Biochemist: The target is the Phage-Barnase-EndoU-ColicinE5/D-RelE like nuclease 3 domain-containing protein from Flavobacterium.

Target sequence: MENEIKQLVEFAKNSKSPVNSKFQICIIDEMEAETIEIKTGFKLVGFKRIIDKFGINHTLKNHGNEDIEKRRGQIAITEEDFELVPQIVKSQNIIYVSKNRMGNHIILYEAIINATFYYVEEVRKGKKELCMATMYKRKPTIIK

Starting minibinder: MEGLSKEQKKMFKKVAKKQKLTEEEVLLIFTLAAKGVFGVDVSNEEALKEVSKLYVEEMVEYIENGKDIEELIKKKQ

The two are predicted to dock like this:
């Protein structure tokens, strides 16, 4: 899985093509769907969790610059960070739900790994997809 | 892409040129779709060949038009 994400990131970064190549991370099973429903009210069993070229490039554009992220109190996202996405969503630590400008719901995850990651996926009801919208990270929480 | 017919290779070369993809990139896009949709391991060359033969037109449609590959496969049934 991490190798496929790495290959997609390389394609997204280097390709001149308009093709939005995507990779399905998983299908939301009944156990994960129940957890999501409790926290959000959304019934997402059978939805496909997707990472794609456009989401990767949007993330790198908005959160990949060290100087800009430093001013926000954040750490720049690297290409390698996308390989952590399966681990981030597996935590199921949903901390926030809202709507984007298009009226689609978004779900925000928080996961502490080598940094505190914030991962946003968009609910696309028509396609039954959960698609990565953006990701950012901050210094890890100090555990004392 | 090893194992594809001459006609199938021609279809991939045509879409690659149109979409500004190298042949390697077309193979990558196909491989990512096959693993995500069919659970096909890329190291299983025989399984990949069978999926490629069955769904070449659907893959070209996905690459060319960005349509949902699972929906294209369901319509074929």
């Amino acid at each position: 899985m991490e190798n496929e994400i790495k290959q997609l990131v390389e394609f997204a970064k280097n390709s001149k093509s308009p093709v939005n190549s995507k990779f399905q991370i998983c299908i939301i099973d009944e156990m994960e769907a129940e957890t999501i429903e409790i926290k959000t009210g959304f019934k997402l069993v059978g939805f496909k969790r997707i990472i794609d070229k456009f989401g990767i490039n949007h993330t790198l554009k908005n959160h990949g610059n060290e100087d800009i992220e430093k001013r926000r109190g954040q750490i720049a996202i690297t290409e390698e960070d996308f390989e952590l996405v399966p681990q981030i969503v597996k935590s199921q630590n949903i901390i926030y739900v809202s709507k984007n400008r298009m009226g689609n719901h978004i779900i925000l995850y928080e996961a502490i790994i080598n940094a505190t990651f914030y991962y946003v996926e968009e609910v696309r009801k028509g396609k039954k997809e959960l698609c990565m919208a953006t990701m950012y990270k901050r210094k890890p929480t100090i555990i004392k | 892409m090893e194992g594809l017919s001459k006609e199938q290779k021609k279809m991939f070369k045509k879409v690659a040129k149109k979409q500004k993809l190298t042949e390697e990139e077309v193979l990558l896009i196909f491989t990512l779709a096959a693993k995500g949709v069919f659970g096909v391991d890329v190291s299983n060359e025989e399984a990949l060949k069978e999926v490629s033969k069955l769904y070449v037109e659907e893959m070209v449609e996905y690459i060319e038009n960005g349509k949902d590959i699972e929906e294209l496969i369901k319509k074929k049934q």

Nothing here is measured; structures and outcomes alike are computed predictions.

What happens on changing the binder's glutamine 19 to asparagine?

Structural biologist: That is predicted to be beneficial, and the variant becomes the template, the design that receives further substitutions. In helix 1, both residues hydrogen bond through backbone to target Ser17 and rest against target Val19, so the shorter amide suffices. Nearby, binder Lys20 gains contact with Ser17 and binder Leu21 with Val19, while binder Gly36 and Tyr62 lose hydrogen bonds to target Gln24 and Lys22. The benefit may come from a closer fit of the loop after helix 1.

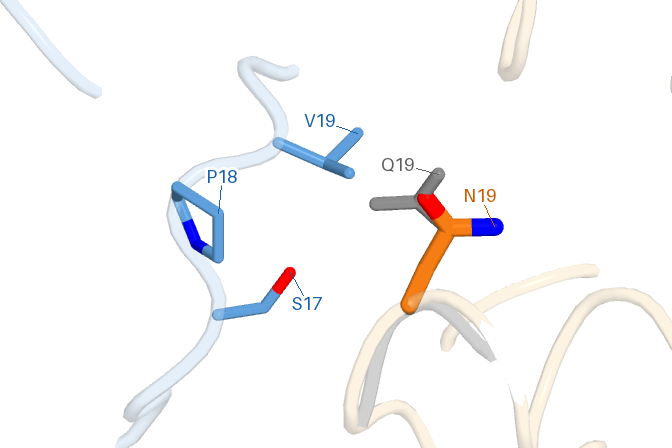
Glutamine 19 to asparagine, with the old side chain gray, the new one orange, and target Ser17, Pro18 and Val19 blue. These views use one predicted model apiece and draw its polar contacts as dashes; some don't hold up in repeat predictions, and the text doesn't count them.

Biochemist: What about lysine 35 to phenylalanine, in helix 2?

Structural biologist: The predicted effect is strongly negative. Lys35 lies against target Glu4 and forms a salt bridge with it, whereas the variant has no reliable placement on the target. An aromatic ring cannot supply that positive charge, which is a likely cause.

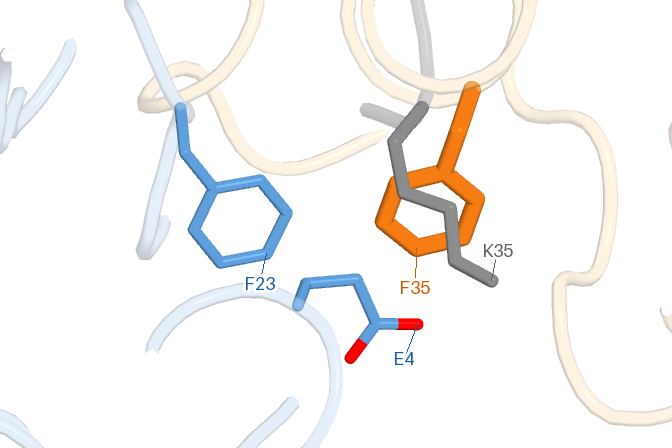
Lysine 35 to phenylalanine, overlaid on the template's pose beside target Glu4 and Phe23.

Biochemist: And leucine 21 to isoleucine, leucine 32 to isoleucine and aspartate 68 to glutamate together?

Structural biologist: They are predicted to be very harmful, leaving the binding mode uncertain. In the template, Leu21 reaches from a loop to target Phe11, Ser17 and Val19, Leu32 in helix 2 meets target Glu4 and Leu8, and loop residue Asp68 pairs with target Lys48. Hydrophobicity and charge are preserved, so branching or length may matter, but no single substitution can be blamed.

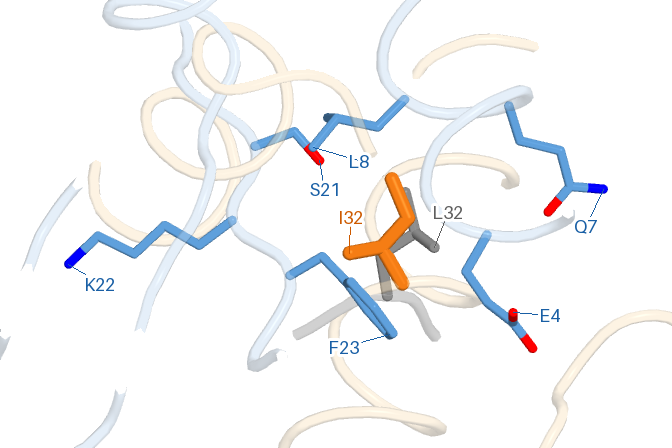
Leucine 32 to isoleucine, overlaid on the template's pose near target Glu4, Gln7 and Leu8.

Biochemist: How does the binder fare with lysine 20 to leucine, isoleucine 29 to phenylalanine and leucine 32 to glutamine?

Structural biologist: That combination is predicted to diminish binding sharply, and no convincing complex emerges. The template's Lys20 touches target Ser17, and its Ile29, in helix 2, sits against target Phe11 and Ser21. A larger ring at 29 could crowd that surface, and a polar amide at 32 could suit target Leu8 poorly, though these effects are entangled here.

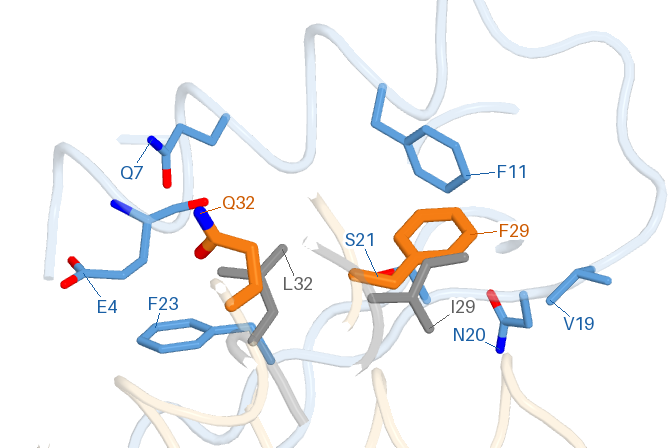
Leucine 32 to glutamine and isoleucine 29 to phenylalanine, overlaid on the template's pose near target Glu4, Phe11 and Ser21.

Biochemist: What does leucine 32 to glutamine do alone?

Structural biologist: It is predicted to be highly deleterious. Where leucine covers target Glu4 and Leu8, glutamine yields no dependable pose, suggesting that this spot needs a nonpolar side chain. This substitution could account for the previous result, although that does not clear its two companions.

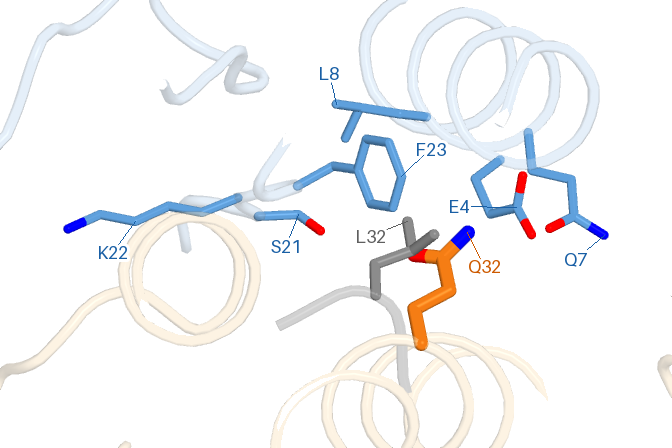
Leucine 32 to glutamine, overlaid on the template's pose near target Glu4, Gln7 and Leu8.

Biochemist: Suppose we take leucine 21 to phenylalanine, isoleucine 29 to leucine and aspartate 68 to alanine?

Structural biologist: The predicted effect is large and negative, with the binder's position unresolved. Two side chains that meet target Phe11 change shape, and the carboxylate that pairs with target Lys48 disappears. Poorer packing, the lost charge or both might be responsible.

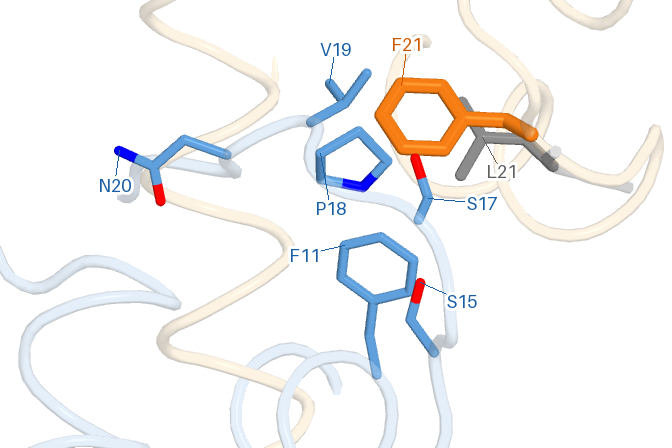
Leucine 21 to phenylalanine, overlaid on the template's pose near target Phe11, Ser17 and Val19.

Biochemist: What of threonine 22 to serine, glycine 36 to aspartate and glutamate 70 to leucine?

Structural biologist: This variant is predicted to be very harmful and cannot be placed with confidence. In the template, loop residue Thr22 has no lasting target contact, Gly36 in helix 2 grazes target Gln24, and Glu70 in helix 5 forms a salt bridge with target Lys48. Aspartate may crowd position 36, and leucine cannot make the bridge, but their separate costs are unknown.

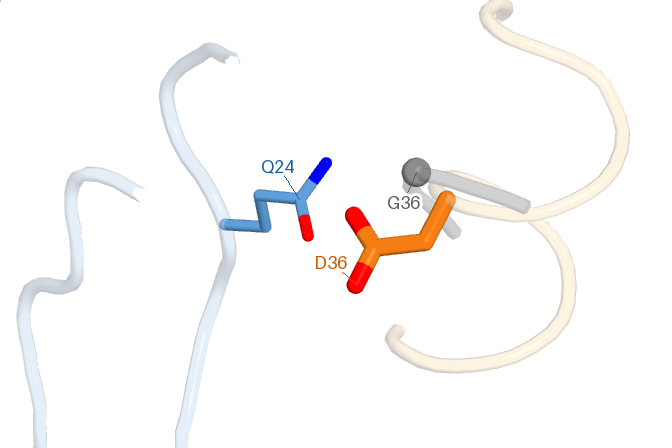
Glycine 36 to aspartate, overlaid on the template's pose beside target Gln24.

Biochemist: And alanine 34 to valine, glutamate 58 to aspartate and glutamate 61 to aspartate?

Structural biologist: Together they are predicted to boost binding greatly, and all three join Asn19 in the template. Position 34 is in helix 2 and the others are in helix 4, and none steadily touches the target before or after. However, binder loop residue Val40 now nestles against target Met1, Glu4 and Phe23, while binder Ile29 loses contact with target Ser21. The added nonpolar packing may explain the gain, but the contacts do not reveal which substitution brings it about.

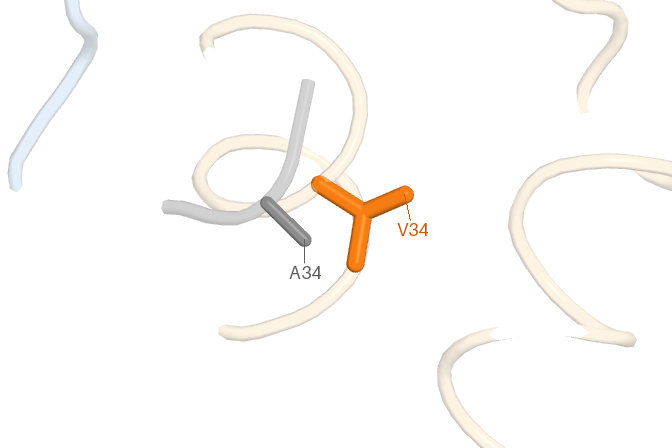
Alanine 34 to valine, with no target residue close enough to draw.

Biochemist: How about lysine 20 to glycine?

Structural biologist: It is predicted to be neutral, so the template keeps lysine. Lys20 leans on target Ser17 from the loop, and glycine only brushes it. That side-chain contact apparently contributes little.

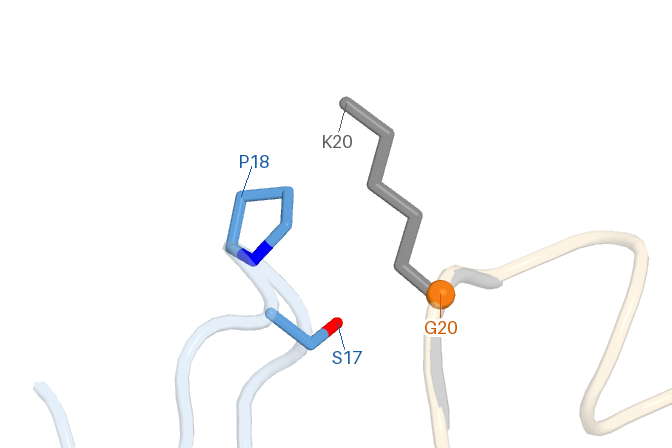
Lysine 20 to glycine, beside target Ser17 and Pro18.

Biochemist: What follows from lysine 35 to glutamine?

Structural biologist: That is predicted to diminish binding substantially. Glutamine loses the salt bridge and only skims target Glu4 and Phe23, and binder Val40 loses its packing against both. Since a polar amide and an aromatic ring each fare badly here, lysine's positive charge probably matters.

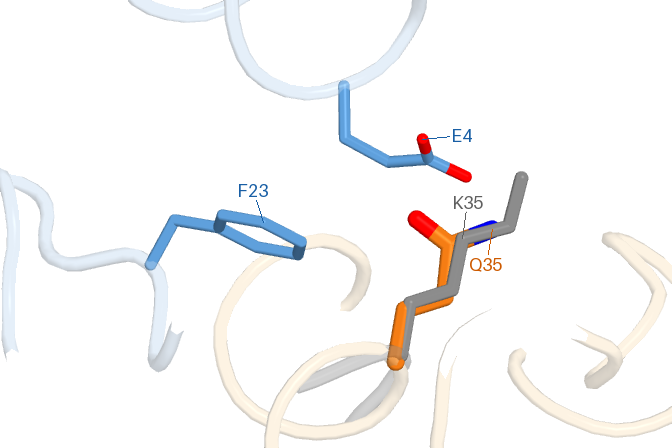
Lysine 35 to glutamine, beside target Glu4 and Phe23.

Biochemist: And leucine 32 to alanine?

Structural biologist: The predicted effect is severely negative, with no trustworthy pose. Alanine is nonpolar but presumably too short to fill leucine's place against target Glu4 and Leu8. Taken with glutamine, it suggests that both size and hydrophobicity count.

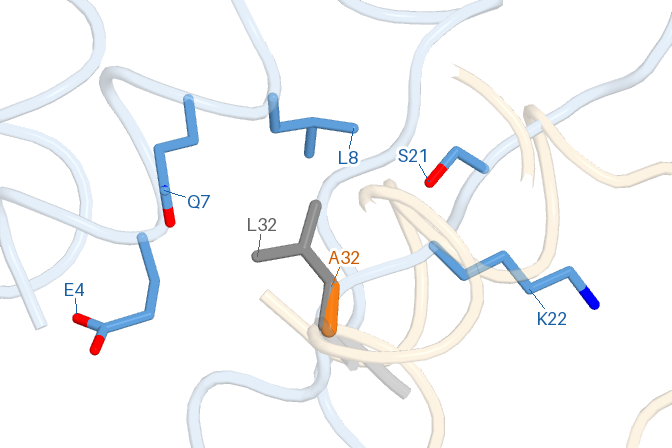
Leucine 32 to alanine, overlaid on the template's pose near target Glu4, Gln7 and Leu8.

Biochemist: What happens with asparagine 19 to histidine?

Structural biologist: It is predicted to be harmless but no improvement, and Asn19 stays. Histidine keeps the backbone hydrogen bond to target Ser17 and the contact with target Val19. A backbone interaction plausibly tolerates different side chains, though these shared contacts do not explain why glutamine does less well.

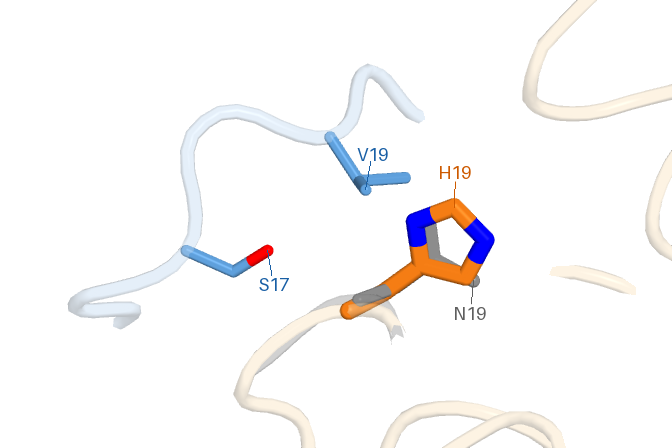
Asparagine 19 to histidine, beside target Ser17 and Val19.

Biochemist: How do lysine 20 to histidine, glutamate 25 to aspartate and leucine 32 to isoleucine fare together?

Structural biologist: They are predicted to be strongly deleterious, and the binder adopts a different pose. Binder position 20 leaves target Ser17 to hydrogen bond with target Arg138. Position 25, in helix 2, trades target Phe11 for hydrogen bonds to target His58, His63 and Thr134. Position 32 moves from target Glu4 and Leu8 to Asn104, Ile106 and Glu122. The new hydrogen bonds seemingly fail to compensate for the original fit. Isoleucine at 32 appears in two poor variants, but never alone, so its role remains uncertain.

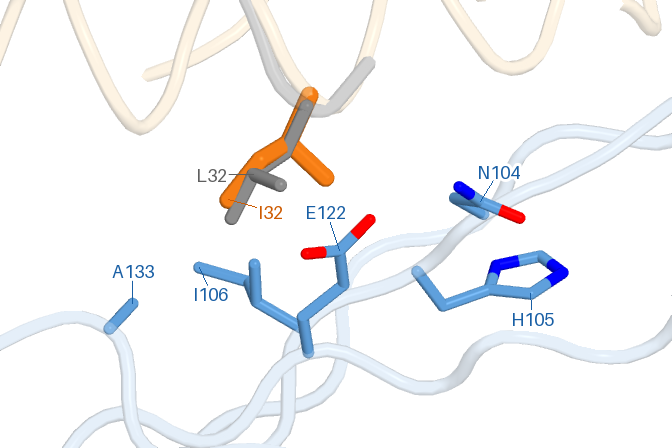
Leucine 32 to isoleucine, with the template overlaid on the variant's pose near target Asn104, Ile106 and Glu122.

Biochemist: What about alanine 33 to aspartate, in helix 2?

Structural biologist: It is predicted to be very harmful. Either residue makes only glancing contact with target Lys22, and aspartate gains no salt bridge. Binder Ile29 regains target Ser21, while binder Ile63, in helix 4, loses its contact with target Val19. An unpaired charge may disturb the local fit, though the contacts give no firm explanation.

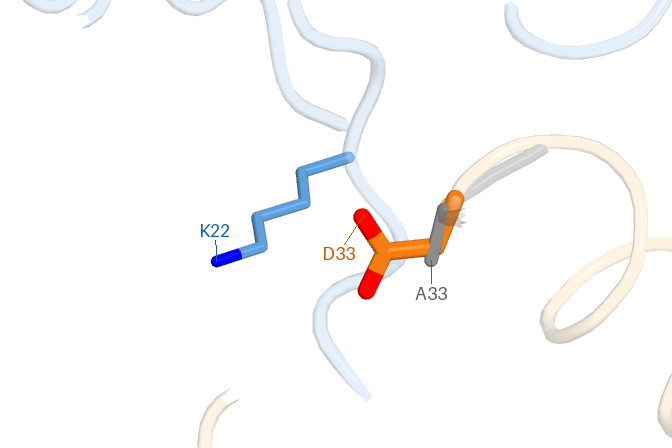
Alanine 33 to aspartate, beside target Lys22.

Biochemist: And lysine 13 to glutamate, in helix 1?

Structural biologist: The charge reversal is predicted to be neutral, and the template is unchanged. Neither side chain consistently reaches the target, which probably explains the tolerance.

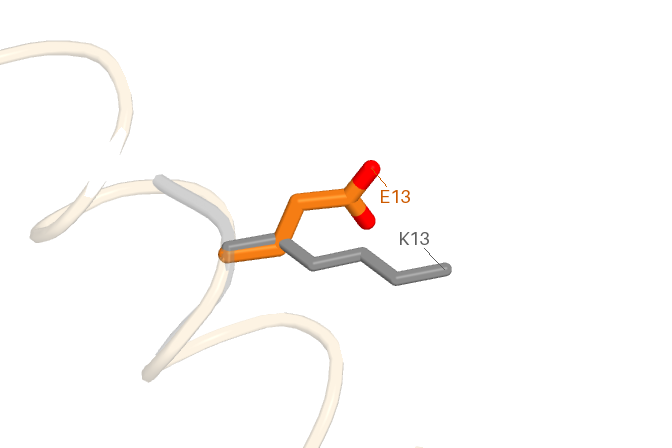
Lysine 13 to glutamate, with no target residue near enough to show.

Biochemist: What does glycine 66 to arginine do?

Structural biologist: It is predicted to diminish binding greatly. Gly66 sits in a loop just touching target Lys127, and with arginine no well-defined complex appears. Added bulk, repulsion from that lysine or loss of a backbone shape that favors glycine could each contribute.

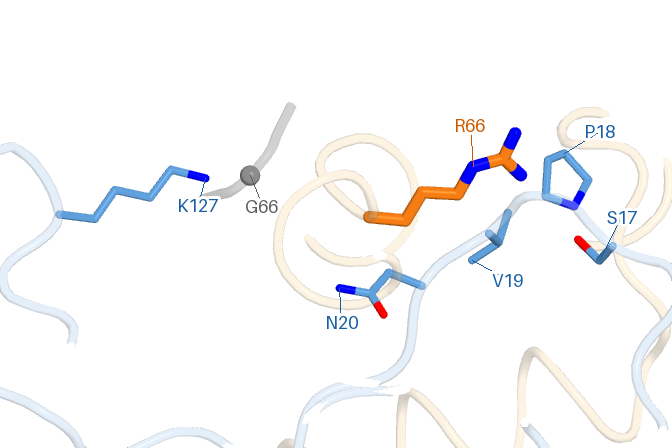
Glycine 66 to arginine, overlaid on the template's pose near target Val19, Asn20 and Lys127.

Biochemist: Which design comes out best overall?

Structural biologist: The one carrying glutamine 19 to asparagine, alanine 34 to valine, glutamate 58 to aspartate and glutamate 61 to aspartate. It is predicted to be far better than the start, with a confidently modelled interface.

Its sequence is: MEGLSKEQKKMFKKVAKKNKLTEEEVLLIFTLAVKGVFGVDVSNEEALKEVSKLYVEDMVDYIENGKDIEELIKKKQ

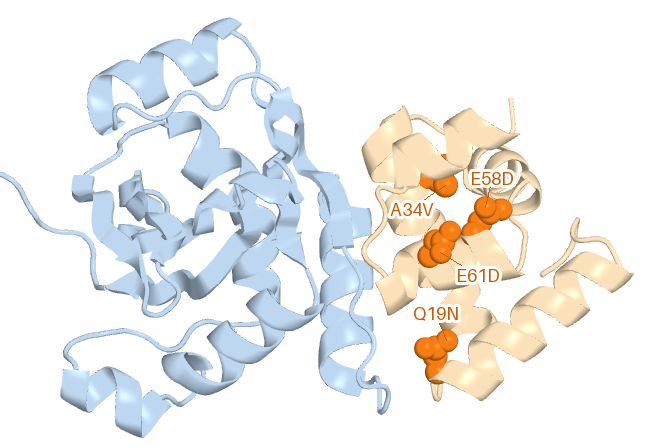
The whole final complex, with the target pale blue, the binder pale orange and side chains that differ from the start as orange spheres.

Biochemist: So what does this target want from a binder?

Structural biologist: The predictions most clearly favor two features of binder helix 2: a sizeable nonpolar leucine at 32 against target Glu4 and Leu8, and a positive lysine at 35 paired with Glu4. The preferred design also surrounds target Phe11 with binder Leu21, Glu25, Leu28 and Ile29, sets binder Ile63 against target Val19, and pairs binder Asp68 with target Lys48, although none of those binder positions is varied alone. Binder Val34, Asp58 and Asp61 are favored as a group, perhaps because they bring binder Val40 onto target Met1, Glu4 and Phe23.

Asparagine or histidine suits binder position 19 beside target Ser17 and Val19, while glycine at 20 and glutamate at 13 are tolerated. The predictions argue against a small or polar residue at 32, an uncharged one at 35, aspartate at 33, arginine at 66, and reshaping several interface side chains at once.